# Fitting a helical minibinder to the MPN domain of PCC7424_2073

A surface that sets greasy side chains beside positive charges poses two problems for a binder. The nonpolar groups need close-fitting cover, while the charged groups need water or a polar partner. The MPN domain of the UPF0758 protein PCC7424_2073, from *Gloeothece citriformis*, presents such a surface, and its partner here is a three-helix minibinder of 65 residues. Every structure and outcome below is computed, and none comes from a binding measurement.

Target sequence: VEINDPVSAVAALSHDLMWQNQERFAIVLLNVKNQIIGTKLISIGTATETLVHPREIFREVLKQGATKLIIGHNHPSGNVAPSQEDIDLTEQLLKAATFLNFPLLDHLILGNGNHQSLRTVTDL

Starting binder: MSDDKFTEEELKKTKKFIQLLQKLAENDDEKLDEALDKLLDALSKDDVTKKEKIQQADKIIEELQ

In the starting model, the binder's Phe17, Ile18, Leu39 and Leu43 gather around the target's Phe99 and Leu100, while its Leu21, Leu36 and Leu40 cover the stretch from target Pro54 to Leu62. Binder Asp29, Asp33 and Asp37 form salt bridges with target Lys63, Arg59 and Arg55, respectively. Each mutant is built on the best design so far and compared with it.

## A25N and L36F

This mutant is predicted to bind more weakly than the starting design, which is kept. In helix 1, binder Ala25 sits against target Leu62 and Lys63, with a backbone hydrogen bond to the lysine; Asn25 only grazes them. In helix 2, Phe36 keeps the leucine's contacts with target Arg55, Phe58 and Leu62 but loses Arg59. The salt bridge from binder Asp29 to target Lys63 also breaks, suggesting that the added bulk pushes this end of the interface apart.

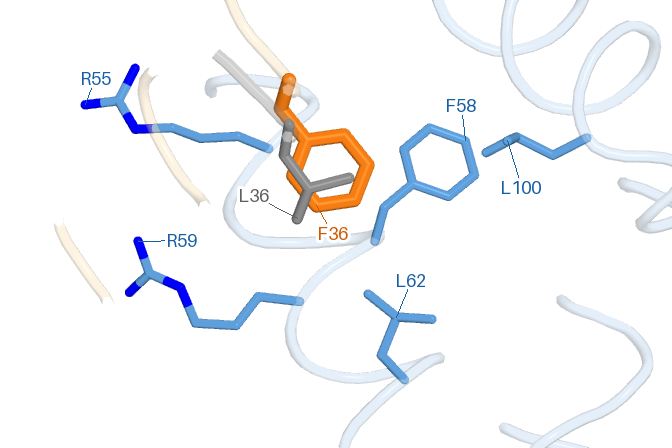
L36F near target Arg55, Phe58, Arg59, Leu62 and Leu100, with the old side chain gray, the new one orange and target residues blue. The close-ups each come from a single predicted structure, whose polar contacts are dashed; the text follows the consensus of the predictions, so the two can differ.

## D37A and L39K

The pair is predicted to be severely damaging and is discarded. The complex can no longer be modelled reliably. Alanine cannot replace the salt bridge from binder Asp37 to target Arg55, and lysine brings a charge where Leu39 touched target Phe99 and Leu100. Either change to helix 2 could account for the loss.

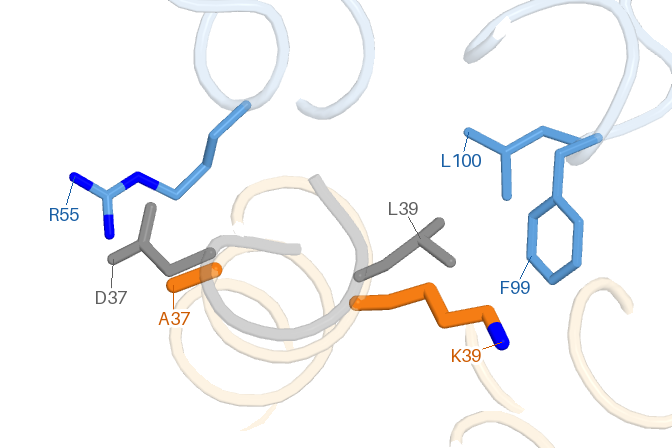
L39K and D37A with target Arg55, Phe99 and Leu100.

## K12R

K12R is predicted to be tolerated, with no gain, so Lys12 stays. Neither side chain at this helix 1 position engages the target consistently, and the positive charge is conserved.

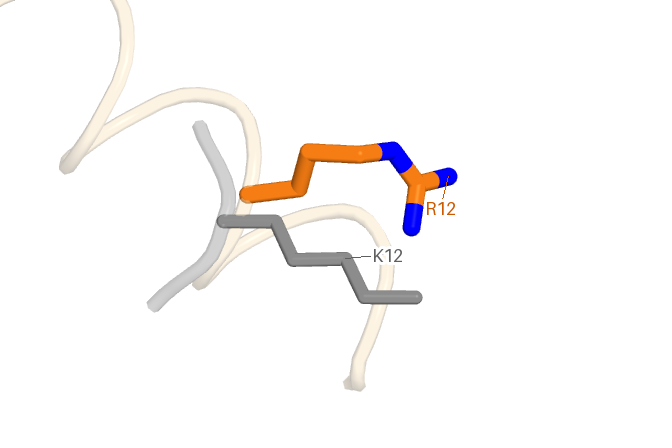
K12R, with no target residue near enough to be drawn.

## L21Y and A25L

Predicted affinity decreases sharply, and the mutant is set aside. Binder Leu21 and Ala25 both lie against target Leu62, and both substitutions add volume. Crowding is a plausible cause, although no dependable arrangement of the complex emerges to confirm it.

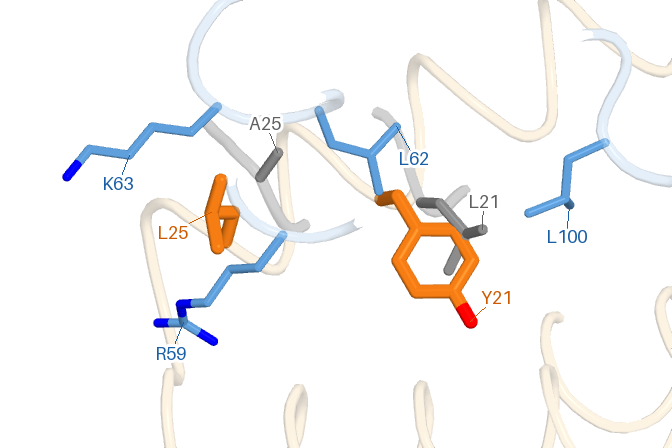
A25L and L21Y near target Arg59, Leu62, Lys63 and Leu100.

## F17L and A25G

This mutant scores level with the starting design and is not adopted. Where binder Phe17 touched target Phe99 and Leu100, leucine only brushes Leu100. Gly25 gives up the methyl group's packing but keeps the backbone hydrogen bond to target Lys63. New contacts, from binder Gln22 to target Leu62 and binder Ile54 to target Phe99, may offset the losses.

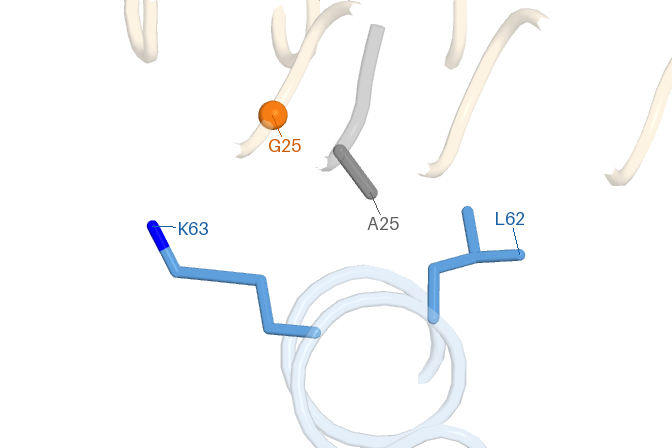
A25G beside target Leu62 and Lys63.

## L11R

Predicted affinity increases, and L11R becomes the best design so far. Binder Leu11, in helix 1, made no lasting contact with the target. Arginine reaches across to hydrogen-bond with the backbone of target Thr98 and Phe99 and lies against Asn101. These residues mark the end of a helix, where backbone carbonyls typically lack partners, so a long, positively charged donor probably suits the spot.

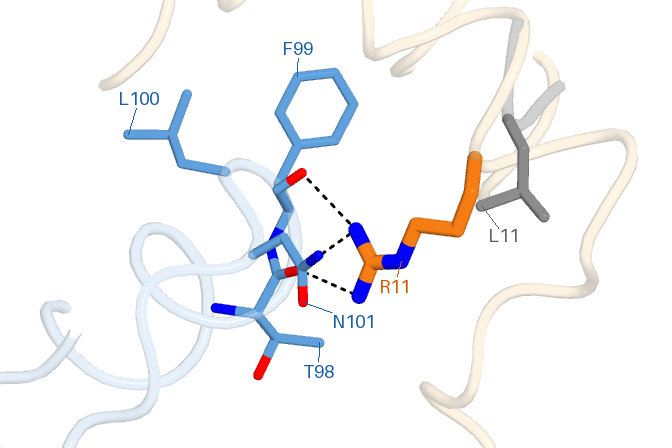
L11R with target Thr98, Phe99, Leu100 and Asn101.

## R11H and L32Y

The mutant scores below the L11R design, which stands. The shorter His11 loses all of the arginine's target contacts. In helix 2, binder Leu32 only skimmed the target, whereas Tyr32 rests against target Arg55 and Arg59 and hydrogen-bonds to their backbone. Binder Ala25, however, loses its hold on target Leu62 and Lys63, and binder Asp33 comes near the negative target Glu56. The new bonds apparently do not repay these costs.

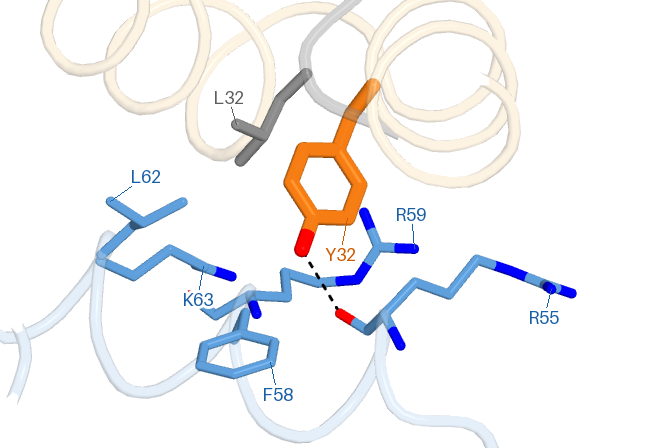
L32Y among target Arg55, Phe58, Arg59, Leu62 and Lys63.

## L43I

Predicted affinity is essentially unchanged, and Leu43 is retained. This helix 2 residue covers target Ala96 and Phe99; isoleucine also reaches Lys95 and Leu100. Binder Asp46 gains a salt bridge to target Lys95, while binder Leu39 slips off target Phe99. The two isomers seem to offer equivalent nonpolar cover.

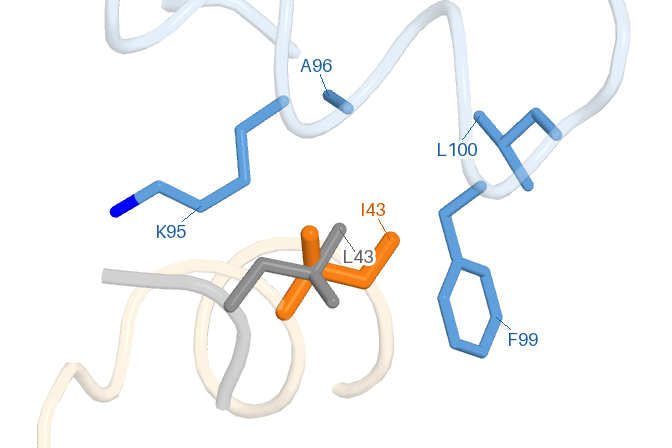
L43I with target Lys95, Ala96, Phe99 and Leu100.

## L43I and K53R

Together these substitutions are predicted to be strongly damaging, and neither is kept. Binder Ile43 touches target Lys95, Ala96 and Phe99. In helix 3, Arg53 preserves the lysine's contact with target Phe99 but brings its positive charge near Lys95. Because L43I alone is neutral, the loss appears to involve K53R in this setting. Repulsion may contribute, but the contacts do not explain so large a drop.

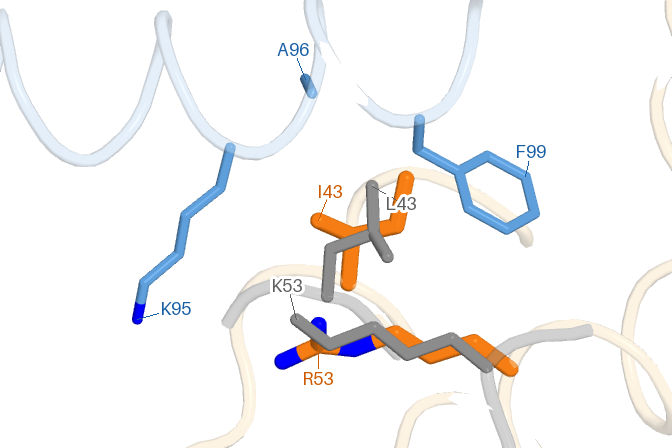
L43I and K53R near target Lys95, Ala96 and Phe99.

## L20F and K50Q

This mutant is predicted to bind more tightly, so both substitutions join L11R in the best design so far. Position 20, in helix 1, stays clear of the target as either residue. In helix 3, Gln50 lightly touches target Phe99, which Lys50 did not, and binder Ile54 settles against the same ring. A small adjustment of the helices could be responsible, but neither substitution can be credited separately.

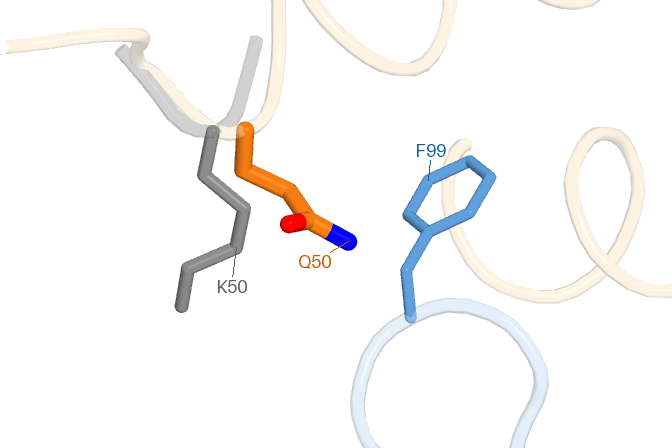
K50Q beside target Phe99.

## A25V and L43D

The mutant scores far below the best design so far and is dropped. Binder Val25 still meets target Leu62 and Lys63 but lacks alanine's backbone hydrogen bond. Binder Asp43 makes only glancing contact with target Lys95 and Ala96, where leucine rested on Ala96. A carboxylate is costly to shield from water and a branched side chain may crowd position 25, so both could contribute.

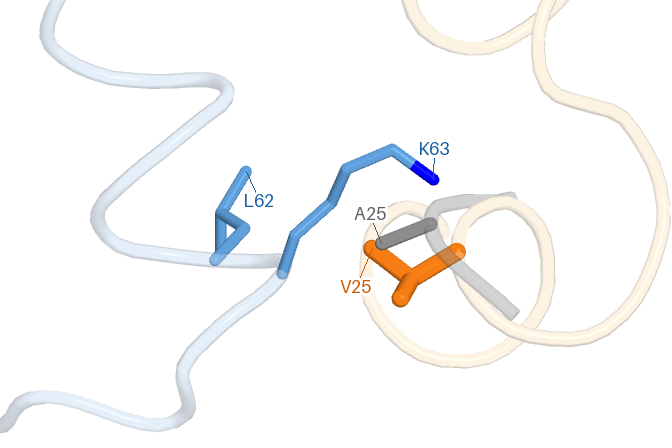
A25V beside target Leu62 and Lys63.

## L21R and L32Y

Predicted affinity decreases steeply, and neither substitution is carried forward. No trustworthy model of the complex results. Arginine replaces the nonpolar contact between binder Leu21 and target Leu62 with a charge, near a surface that is already positive. Tyr32 gave a definite complex in its earlier pairing, which casts more suspicion on Arg21 without proving the case.

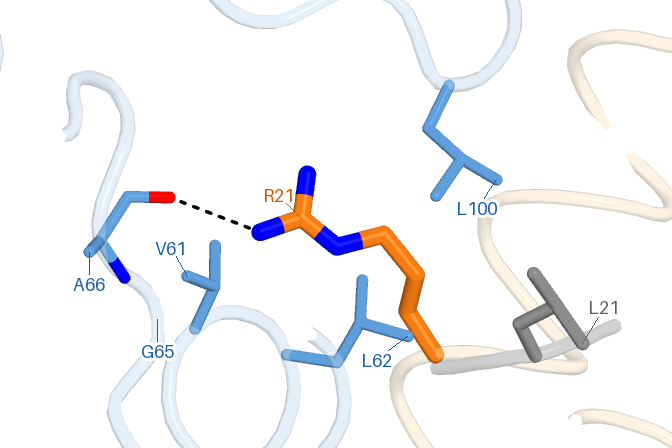
L21R near target Val61, Leu62, Gly65, Ala66 and Leu100.

## T14V

T14V is predicted to be tolerated without improvement, so Thr14 remains. Exchanging a hydroxyl for a methyl group firms up a marginal contact between helix 1 and target Phe99, and binder Phe6 also meets that ring. The extra packing is presumably too modest to matter.

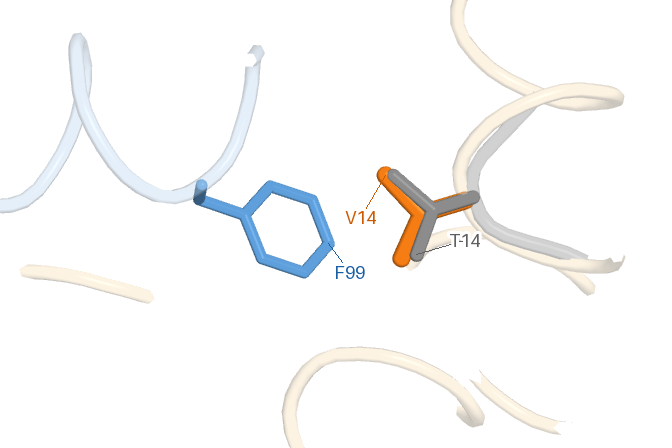
T14V beside target Phe99.

## I18V and K53R

This pair is predicted to be advantageous, and both substitutions enter the best design so far. Though smaller than isoleucine, binder Val18 keeps target Leu100 and adds Phe102. Binder Phe6 now lies against target Thr98 and Phe99, and Arg11 gains a hydrogen bond to the Thr98 backbone, while binder Phe17 leaves Phe99 and Leu40 leaves Phe58. Binder Arg53 loses the lysine's contact with target Phe99 and again approaches Lys95, so that repulsion cannot be prohibitive in itself. Helix 1 may be seated better, but the separate effects are unresolved.

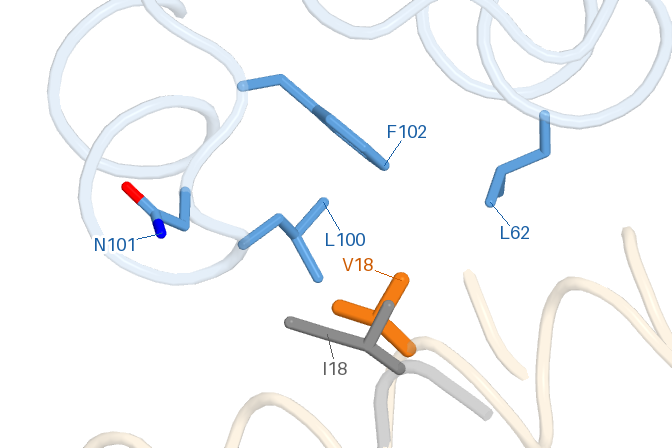
I18V with target Leu62, Leu100, Asn101 and Phe102.

## F6L and L43I

The mutant is predicted to bind more weakly and is not kept. Binder Ile43 adds target Lys95 to the leucine's contacts. In the N-terminal loop, however, Leu6 fails to hold target Thr98 and Phe99 as the phenylalanine did, and binder Arg11 loses its backbone hydrogen bonds and its contact with target Asn101. The aromatic ring may help hold the arginine's end of the interface in place.

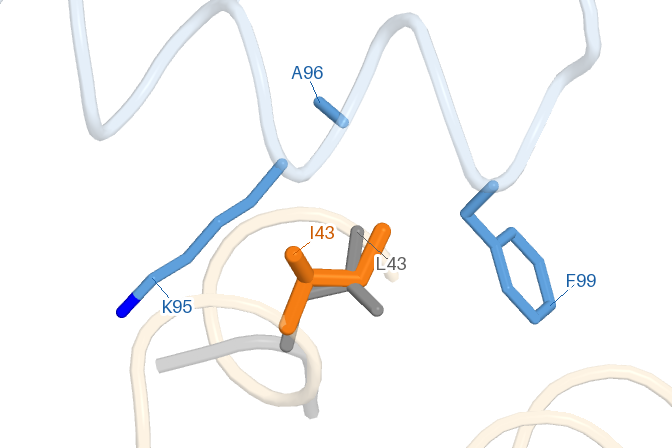
L43I with target Lys95, Ala96 and Phe99.

## L43I and I54A

This combination scores below the best design so far, which is unchanged. Binder Ile43 keeps target Ala96 but loses Phe99, and Ala54 in helix 3 scarcely reaches the ring that isoleucine covered. Binder Arg11 again loses its backbone hydrogen bonds. Thinner packing around target Phe99 is a likely cause.

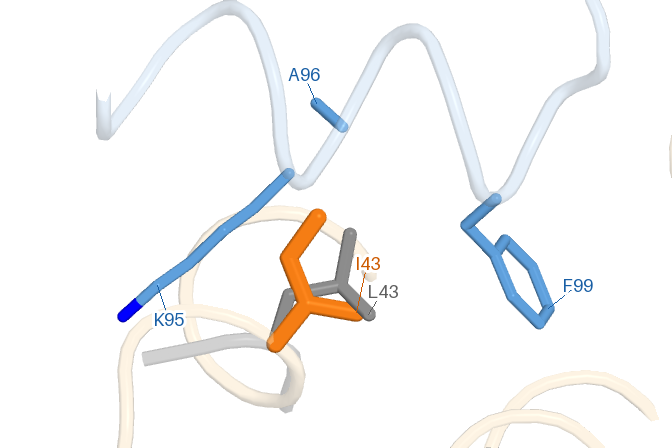
L43I near target Lys95, Ala96 and Phe99.

## F6L and Q19D

Predicted affinity decreases, and the pair is discarded. Binder position 19, in helix 1, does not engage the target as either glutamine or aspartate. Leu6 only skims target Thr98 and Phe99, and the hydrogen bonds from binder Arg11 to their backbone disappear. The same pattern in both F6L mutants implicates the missing ring, although F6L is never tested alone.

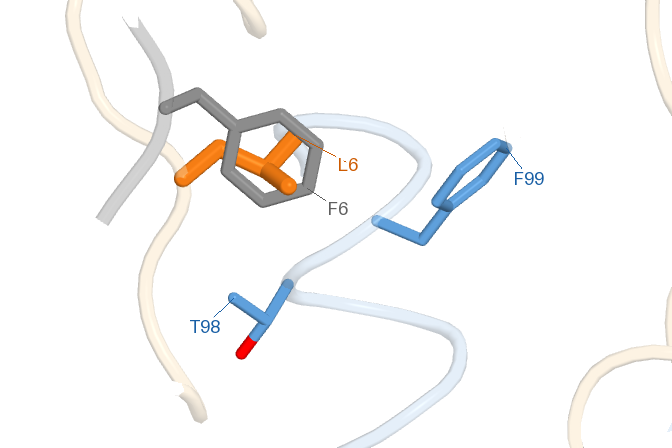
F6L beside target Thr98 and Phe99.

## K23Y and L43I

This mutant scores about level with the best design so far and does not replace it. Binder position 23, in helix 1, has no persistent target contact before or after. Ile43 keeps target Ala96 and Phe99 and adds Lys95. Since Arg53 is also present, the earlier penalty for combining Ile43 with Arg53 seems to depend on the surrounding sequence.

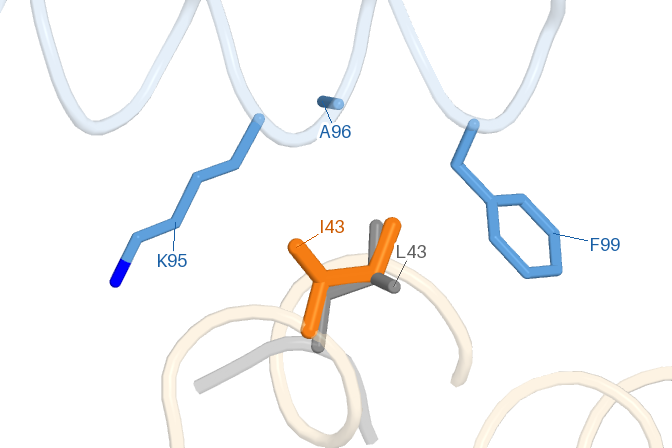
L43I alongside target Lys95, Ala96 and Phe99.

## I54A

On its own, I54A is predicted to be damaging, so Ile54 stays. Alanine leaves little contact with target Phe99. Binder Phe6 also loses target Thr98, and Arg11 loses its backbone hydrogen bonds. This substitution is therefore sufficient to disturb that network, which suggests that the bulk of Ile54 supports it from helix 3.

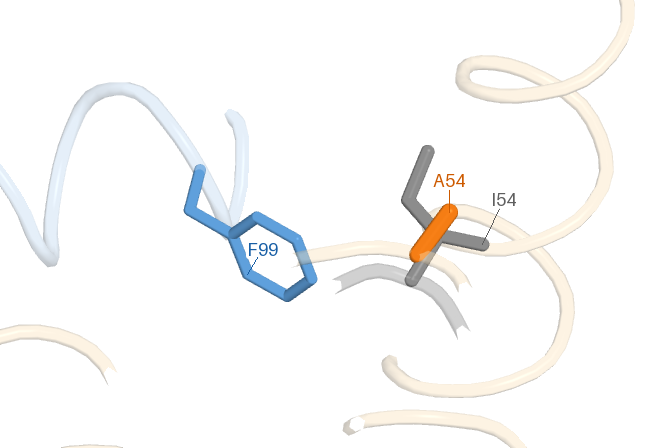
I54A beside target Phe99.

## The resulting design

The best design overall carries L11R, I18V, L20F, K50Q and K53R. It scores far above the starting design, and its interface is modelled with confidence.

Final binder: MSDDKFTEEERKKTKKFVQFLQKLAENDDEKLDEALDKLLDALSKDDVTQKERIQQADKIIEELQ

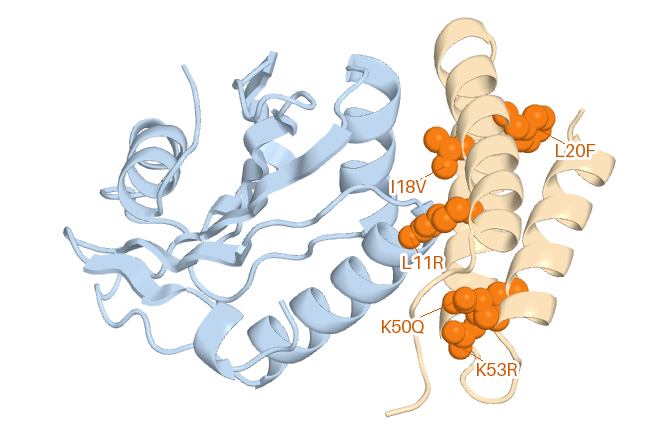
The whole final complex, with the target pale blue, the binder pale orange and the side chains that differ from the start as orange spheres.

## What this target wants from a binder

The predictions favor nonpolar cover around target Phe99 and Leu100, supplied by binder Phe6, Phe17, Val18, Leu39, Leu43 and Ile54. Position 43 can take leucine or, in some settings, isoleucine, while position 54 needs more bulk than alanine. At the edge of this patch, arginine at binder position 11 bonds to the backbone of target Thr98 and Phe99 and gives the only gain traced to a single substitution.

Around target Leu62, the models favor leucine at binder positions 21 and 36 and a small residue at 25 that preserves the backbone hydrogen bond to target Lys63. Binder Asp29, Asp33 and Asp37 answer the target's Lys63, Arg59 and Arg55, and binder Asp46 pairs with target Lys95, though their individual worth is untested.

The predictions argue against shrinking binder residues 6 or 54, enlarging 21 or 25, and placing charges at 21, 39 or 43. Apart from I54A, these warnings rest on paired substitutions and are correspondingly less certain.